# Side-chain changes in a nanobody against a TetR family regulator

The target, a TetR family transcriptional regulator from Salinicoccus: MASRSFFGTFGYEATSMSMIAEAVAIKKPSLYSHYSSKEEIFKDVLDKEMNDYVTYLERTLDDNERSVMDILRDLMKNMSLDSEGDASADFYYRYARYQPQELKAYIMDKYTDSENVARSLFDDIIERGKREGEIDGALSNAQIYSTYFLLADGLAVTPDFYGKDIQAAEFERVWEVFQRGVRPS

The starting nanobody, numbered sequentially along its chain: QVQLQESGGGLVQAGGSLRLSCTASGRTFLIHTMGWFRQAPGKDREFVAAIDWKDGSTDNAGSVKGRFTISRDNAKNTVYLQMNSLKPEDTAVYYCAASYLSAGGRENEYLYWGQGTQVTVSS

The predicted pose of the binder on its target:
């Protein structure tokens, strides 16, 4: 937990084994008995964060009690408006844009794999939305997926510019356009 | 989600062989990697072998290399661990694990786990 916060806040290069050991109140040699390097700690953090993300998506999108549009609305809100101060979101967006040289292949493989899972899960819920008459069957799944995540990602990086009331209003504006764009005529 | 069920454990004499099976059910089309881990009494769980569900490439821990072989039958959603030349130090609970993401020997890479099957190797 402390390592995720340091890697997300200060970045991989600025985080040291000494900083991690001090934050969890253990001596540096004790940390080395479990991890040979900062790289190993980072990989464990990344593994956990990516698995938590795909598990969250699977559970959220596998909800047969609620309408597809309600599920998608709440998911977009949770990933954007309600993610402010979320250490997992900070970590995710930092390493989507920046990969340390020695970690680039590892990070890119995990992010690519998680994207493939996300696309598969969204194909399922979009097809359900089309079958249930909530989503326009003339739109491709790729059009809906790309639009949805571009909007969610864009909203997620804007909280630093607005207060919470303005952020909530912005979410509602974005959601209204998306919803009208994907529902049947 | 994916559910995993192991079978094939038991008691065997040193030098003998066992074949473990693990059958996956649920959203099996999302599986990228299947693996085997083991946990001896009083020890941490350790990696044994992994197989890429799509292309069949494998990775084995050094301690079991040449003795254990992981394989798959995608039609049956089943992965196998053939264990030959068994030693008393192979005694452990063996766990099947699955990941939606590319995974190797790191426990935290795996999302779903079976309940485990006991393998006991007598001297």
């Amino acid at each position: 937990m402390a390592s995720r916060s340091f890697f997300g806040t200060f970045g991989y290069e600025a985080t040291s084994m000494s900083m991690i050991a001090e934050a969890v109140a253990i001596k540096k040699p004790s940390l080395y008995s479990h991890y040979s390097s900062k790289e190993e700690i980072f990989k464990d953090v990344l593994d956990k964060e990516m698995n938590d993300y795909v598990t969250y998506l699977e559970r959220t999108l596998d909800d047969n009690e609620r309408s597809v549009m309600d599920i998608l609305r709440d998911l977009m809100k949770n990933m954007s408006l309600d993610s402010e101060g979320d250490a997992s979101a900070d970590f995710y967006y930092r390493y989507a844009r920046y990969q340390p040289q020695e970690l680039k292949a590892y990070i890119m493989d995990k992010y690519t794999d998680s994207e493939n899972v996300a696309r598969s899960l969204f194909d399922d819920i979009i097809e359900r939305g089309k079958r249930e008459g909530e989503i326009d069957g003339a739109l491709s799944n790729a059009q809906i997926y790309s639009t949805y995540f571009l909007l969610a990602d864009g909203l997620a990086v804007t909280p630093d510019f607005y207060g919470k009331d303005i952020q909530a209003a912005e979410f509602e504006r974005v959601w209204e356009v998306f919803q009208r764009g994907v529902r049947p005529s | 989600q994916v559910q995993l069920q192991e079978s094939g454990g038991g008691l065997v004499q040193a030098g003998g062989s066992l074949r473990l099976s693990c059958t996956a059910s649920g959203r099996t089309f999302l599986i990228h990697t299947m693996g085997w881990f083991r946990q001896a009494p009083g020890k941490d769980r350790e990696f044994v072998a992994a197989i890429d569900w799509k292309d069949g490439s494998t990775d084995n821990a050094g301690s079991v290399k040449g003795r254990f072989t992981i394989s798959r039958d995608n039609a049956k959603n089943t992965v196998y661990l053939q264990m030959n030349s068994l030693k008393p130090e192979d005694t452990a609970v063996y766990y099947c694990a699955a990941s939606y993401l590319s995974a190797g020997g790191r426990e935290n890479e795996y999302l779903y786990w079976g309940q485990g099957t006991q393998v006991t190797v007598s001297s």

All structures and outcomes here are computed, and none has been measured in the laboratory.

## 1. R27P, Y100W and Y110R

With R27P in CDR1 and Y100W and Y110R in CDR3, the design comes out far behind the start in the prediction. Originally, R27 forms a salt bridge with the target's D62, Y100 hydrogen-bonds to its E58, and Y110 grazes its N51. The variant cannot be placed reliably. Losing the charge and the hydroxyl beside these acids may be responsible.

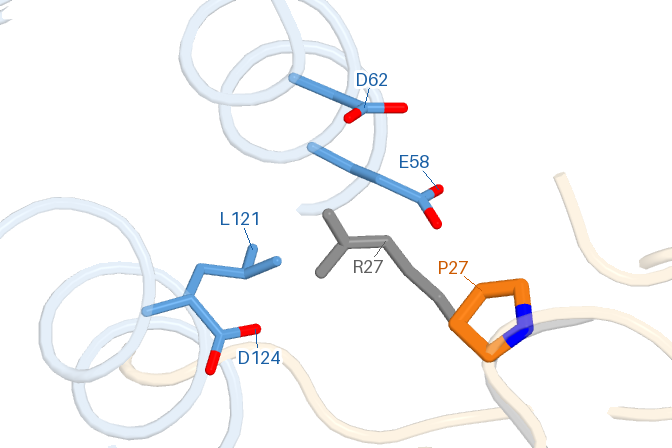
R27P overlaid on the earlier pose, with the old side chain gray, the new one orange and target residues E58, D62, L121 and D124 blue. The close-ups each come from a single predicted structure, whose polar contacts are dashed; a bond that most other predictions lack is treated as absent in the text.

## 2. S102R and Y112W

The CDR3 changes S102R and Y112W leave the design far behind. The backbone of S102 hydrogen-bonds to the target's K110 and D113, and Y112 to its E58. No dependable model emerges, but both replacements are larger and may crowd these bonds.

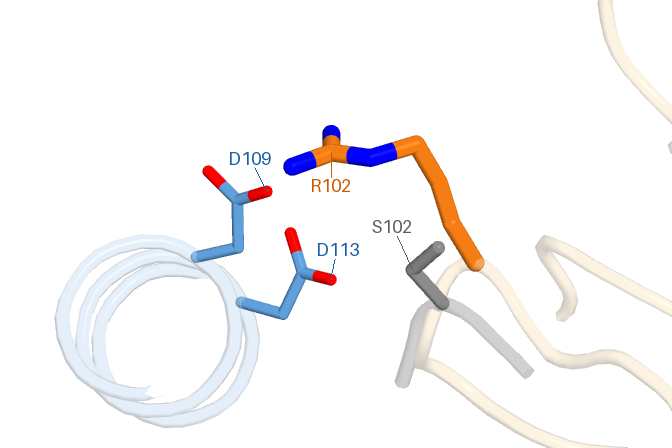
S102R with the target's D109 and D113.

## 3. Y100H and Y112H

Y100H and Y112H put the design behind in the prediction. Both tyrosines hydrogen-bond to the target's E58, whereas H100 packs against its V54 and V117 and H112 only brushes the glutamate. Histidine is probably too short to stand in for the tyrosine hydroxyl.

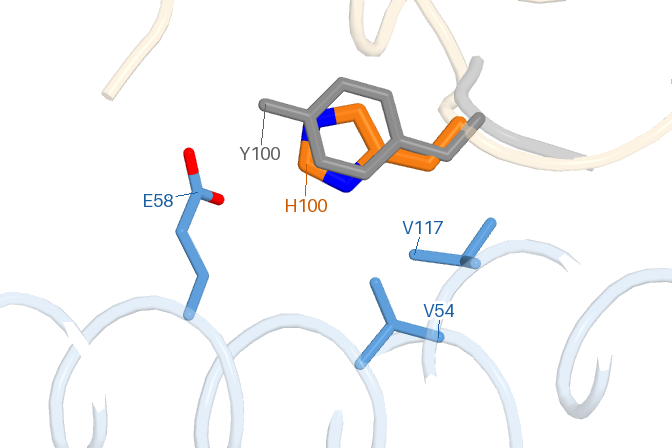
Y100H with the target's V54, E58 and V117.

## 4. L30Y, R106I and E109S

Combining L30Y in CDR1 with R106I and E109S in CDR3 gives a design that trails far behind. Beforehand, L30 makes only faint contact, while R106 forms salt bridges with the target's D44 and D47, and E109 with its K110. The variant has no trustworthy pose. Isoleucine seems a poor partner for these aspartates, though its effect is not isolated.

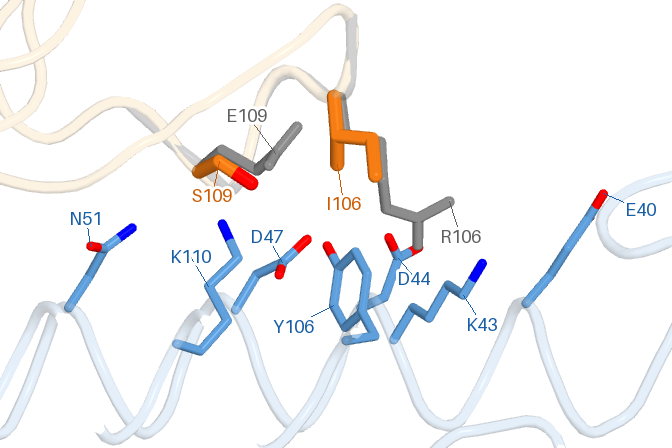
R106I and E109S overlaid on the earlier pose, with the target's E40, K43, D44, D47, N51, Y106 and K110.

## 5. G104R and L111N

With G104R and L111N in CDR3, the design comes out ahead in the prediction and becomes the working design. L111 merely rests against the target's N51, while N111 also hydrogen-bonds to that residue's backbone and to T55. An amide plausibly suits this polar stretch of helix. R104 lightly touches the target's K43 and Y106, where glycine had no stable contact, and may contribute too.

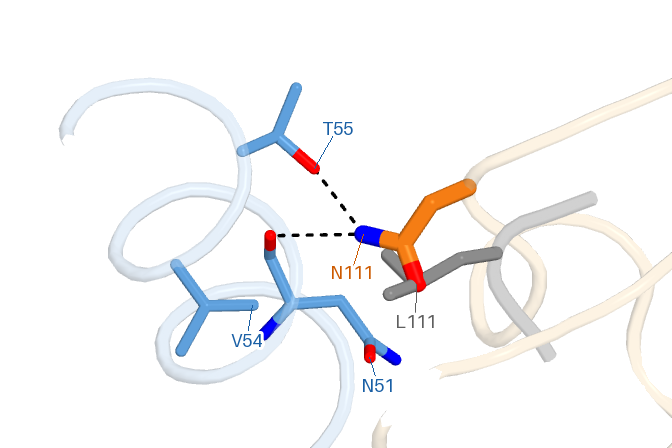
L111N with the target's N51, V54 and T55.

## 6. R27M, S102H and R106Y

R27M, S102H and R106Y drop the design far behind. In the working design, R27 pairs with the target's E58, D62 and D124, R106 with its D44, and S102 hydrogen-bonds to its K110. The variant's position is uncertain, but neutral replacements cannot supply the arginines' salt bridges.

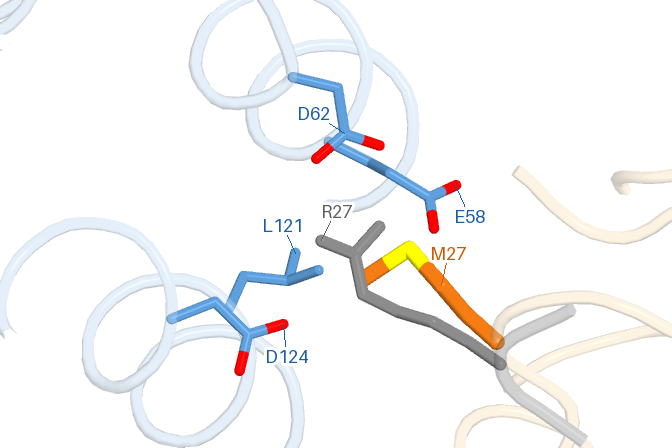
R27M overlaid on the earlier pose, with the target's E58, D62, L121 and D124.

## 7. F29S and E109Q

The prediction puts F29S in CDR1 with E109Q ahead, and both changes are carried forward. E109 lies close to the like-charged D47 of the target, and Q109 hydrogen-bonds to it instead, probably relieving repulsion. S29 gives up phenylalanine's faint contact with the target's S120, while neighbouring L30 gains packing against its L121. Either change may help.

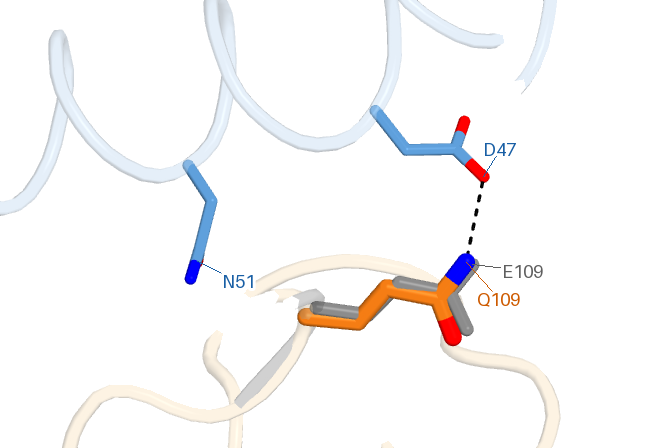
E109Q with the target's D47 and N51.

## 8. L30K, Y100N and Y112M

A design carrying L30K, Y100N and Y112M finishes far behind. K30 keeps leucine's packing and adds a hydrogen bond to the target's S120 and a salt bridge to its D124. However, N100 and M112 lose the tyrosines' hydrogen bonds to the target's E58, and the binder's Q1 and R27 lose their bonds to it too. These losses appear to outweigh the gains.

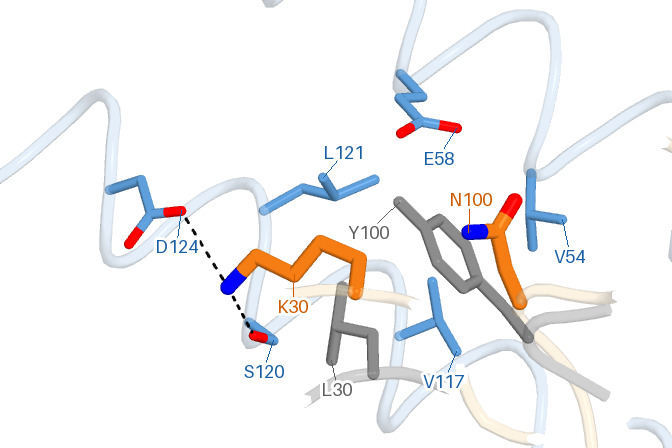
L30K and Y100N with the target's V54, E58, V117, S120, L121 and D124.

## 9. L30V and Y110W

L30V with Y110W comes out far behind in the prediction. Leucine packs against the target's S120 and L121, but the shorter valine hardly reaches S120. W110, like tyrosine, just skims the target's N51. Lost packing may matter, although the contacts do not fully explain so large a fall.

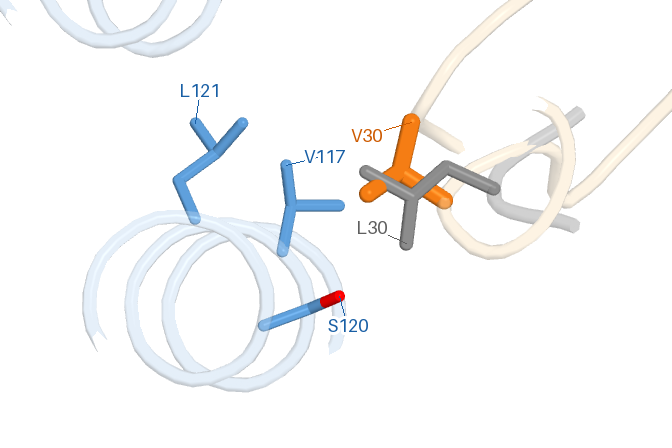
L30V with the target's V117, S120 and L121.

## 10. L30R and S102F

After L30R and S102F, the design falls behind. R30 bonds to the target's S120 and D124, but R27 loses its salt bridge to the target's E58 and its packing against L121. A second positive charge here may disturb R27. F102 keeps the backbone hydrogen bond to the target's K110 but loses serine's side-chain bond.

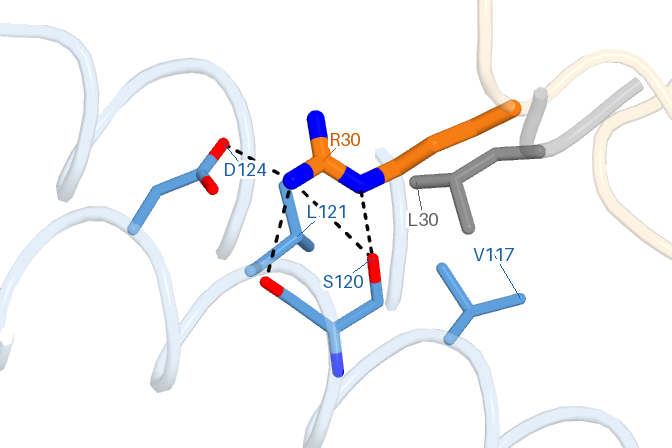
L30R with the target's V117, S120, L121 and D124.

## 11. S57I and N111R

S57I in CDR2 and N111R place the design behind in the prediction. Position 57 has no lasting target contact with either side chain. R111 trades asparagine's hydrogen bond to the target's T55 for a salt bridge with its D52, which suggests that T55 is the more useful partner.

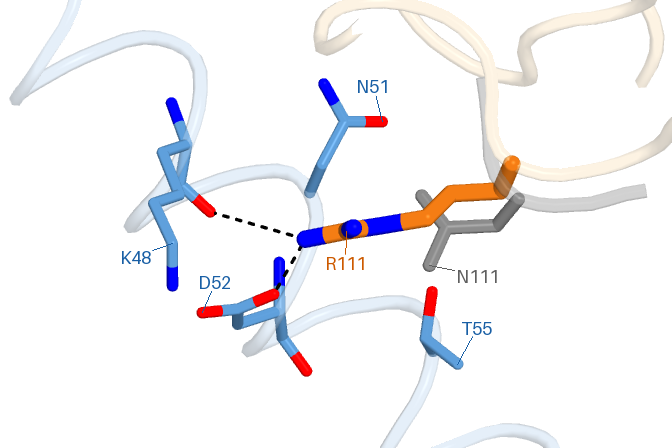
N111R with the target's K48, N51, D52 and T55.

## 12. S102G and Y110K

S102G and Y110K send the design far behind, and no reliable complex is predicted. Glycine lacks the hydroxyl with which S102 bonds to the target's K110 and may loosen the loop. The binder's Y110 scarcely meets the target, so contacts say little about its replacement.

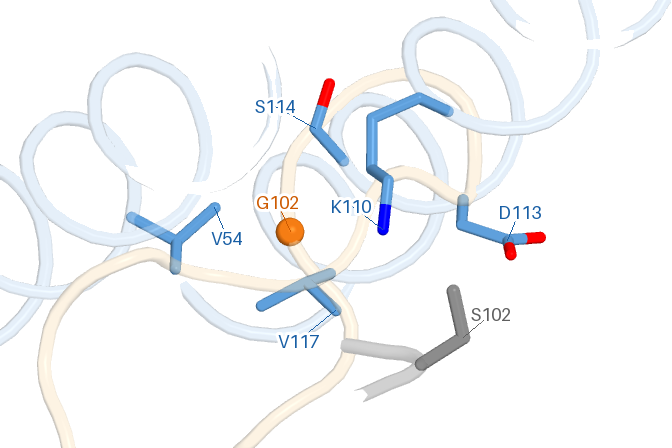
S102G overlaid on the earlier pose, with the target's V54, K110, D113, S114 and V117.

## 13. Y110F and N111Q

With Y110F and N111Q, the prediction is roughly level, and the working design stands. F110 touches the target's N51 as lightly as tyrosine does, and Q111 preserves the hydrogen bond to its T55, so both changes appear conservative. R104 gains bonds to the target's E40 and Y106 without a net benefit.

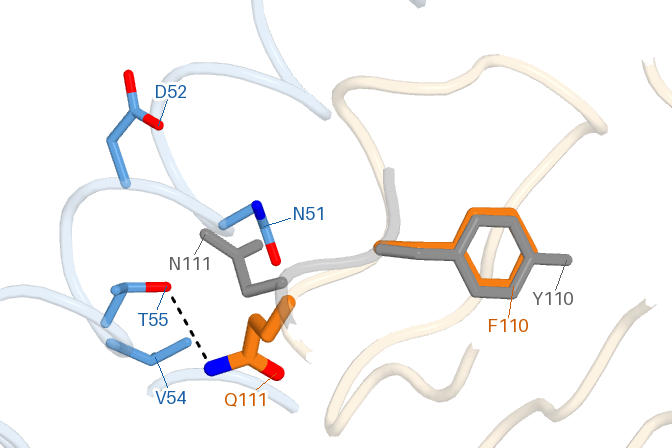
N111Q and Y110F with the target's N51, D52, V54 and T55.

## 14. E107P, N108D and N111T

The CDR3 changes E107P, N108D and N111T bring the design out ahead, and all are kept. T111 hydrogen-bonds to the target's N51 as well as to asparagine's partner, T55. D108 exchanges a backbone bond to N51 for packing against the target's K48, whose charge may suit it. Position 107 remains out of steady contact, though proline may stiffen the loop. The individual contributions cannot be separated.

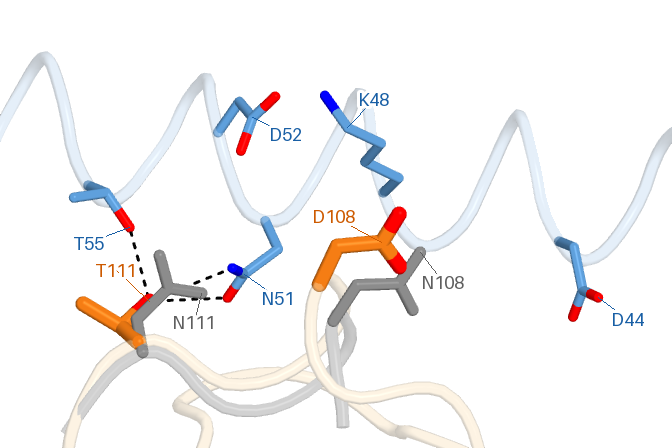
N111T and N108D with the target's D44, K48, N51, D52 and T55.

## 15. R27E and D108E

R27E with D108E ends far behind in the prediction. E27 forfeits the salt bridges to the target's E58, D62 and D124 and puts a negative charge near D124. Since E108 still packs against the target's K48, the charge reversal is the likelier cause.

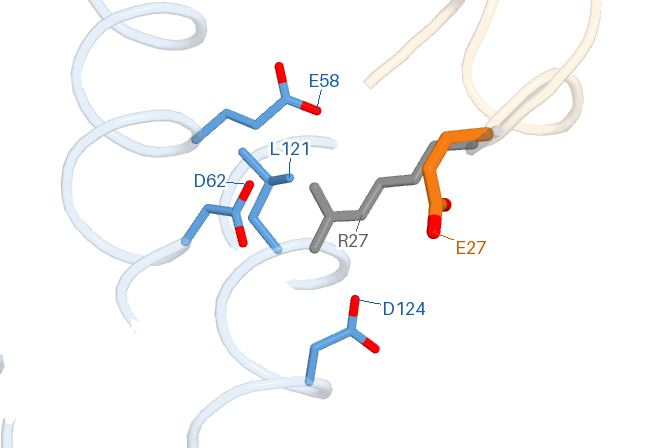
R27E with the target's E58, D62, L121 and D124.

## The final design and the target's preferences

Design 14 is the best overall, far ahead of the start in the prediction and with a confidently modelled interface. It carries F29S, G104R, E107P, N108D, E109Q and L111T.

Its sequence: QVQLQESGGGLVQAGGSLRLSCTASGRTSLIHTMGWFRQAPGKDREFVAAIDWKDGSTDNAGSVKGRFTISRDNAKNTVYLQMNSLKPEDTAVYYCAASYLSARGRPDQYTYWGQGTQVTVSS

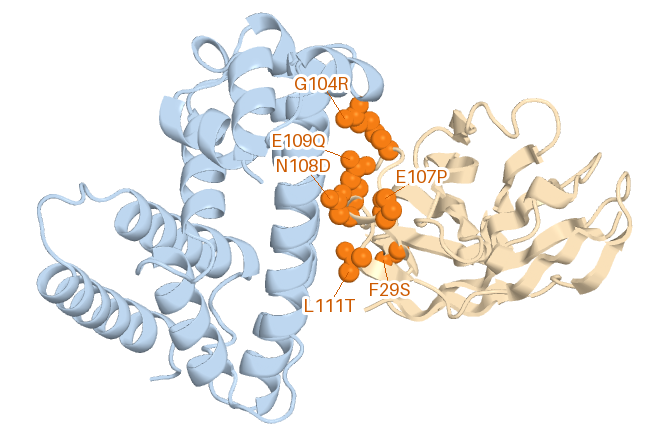
The whole final complex, with the target pale blue, the binder pale orange and side chains that differ from the start as orange spheres.

The predictions favor positive charge opposite the target's acidic patches: binder R27 facing E58, D62 and D124, and R104 and R106 around E40, D44 and D47. Beside D47, they favor neutral glutamine at binder position 109. The target's E58 also takes hydrogen bonds from the binder's Y100, Y112 and Q1 backbone. Its N51 and T55 suit a modest polar side chain such as T111, and its K110 the small hydroxyl of S102. Binder L101 packs against the target's M50 and V54, L30 against S120, and D108 against K48.

Because the changes come in groups, preferences at single positions remain inferences. The predictions argue against removing or reversing the charge of R27, replacing R106 or the tyrosines at E58, substituting S102 or L30, and placing a positive charge at binder position 110. They also disfavor gaining a salt bridge at the expense of established bonds to the target's E58 or T55.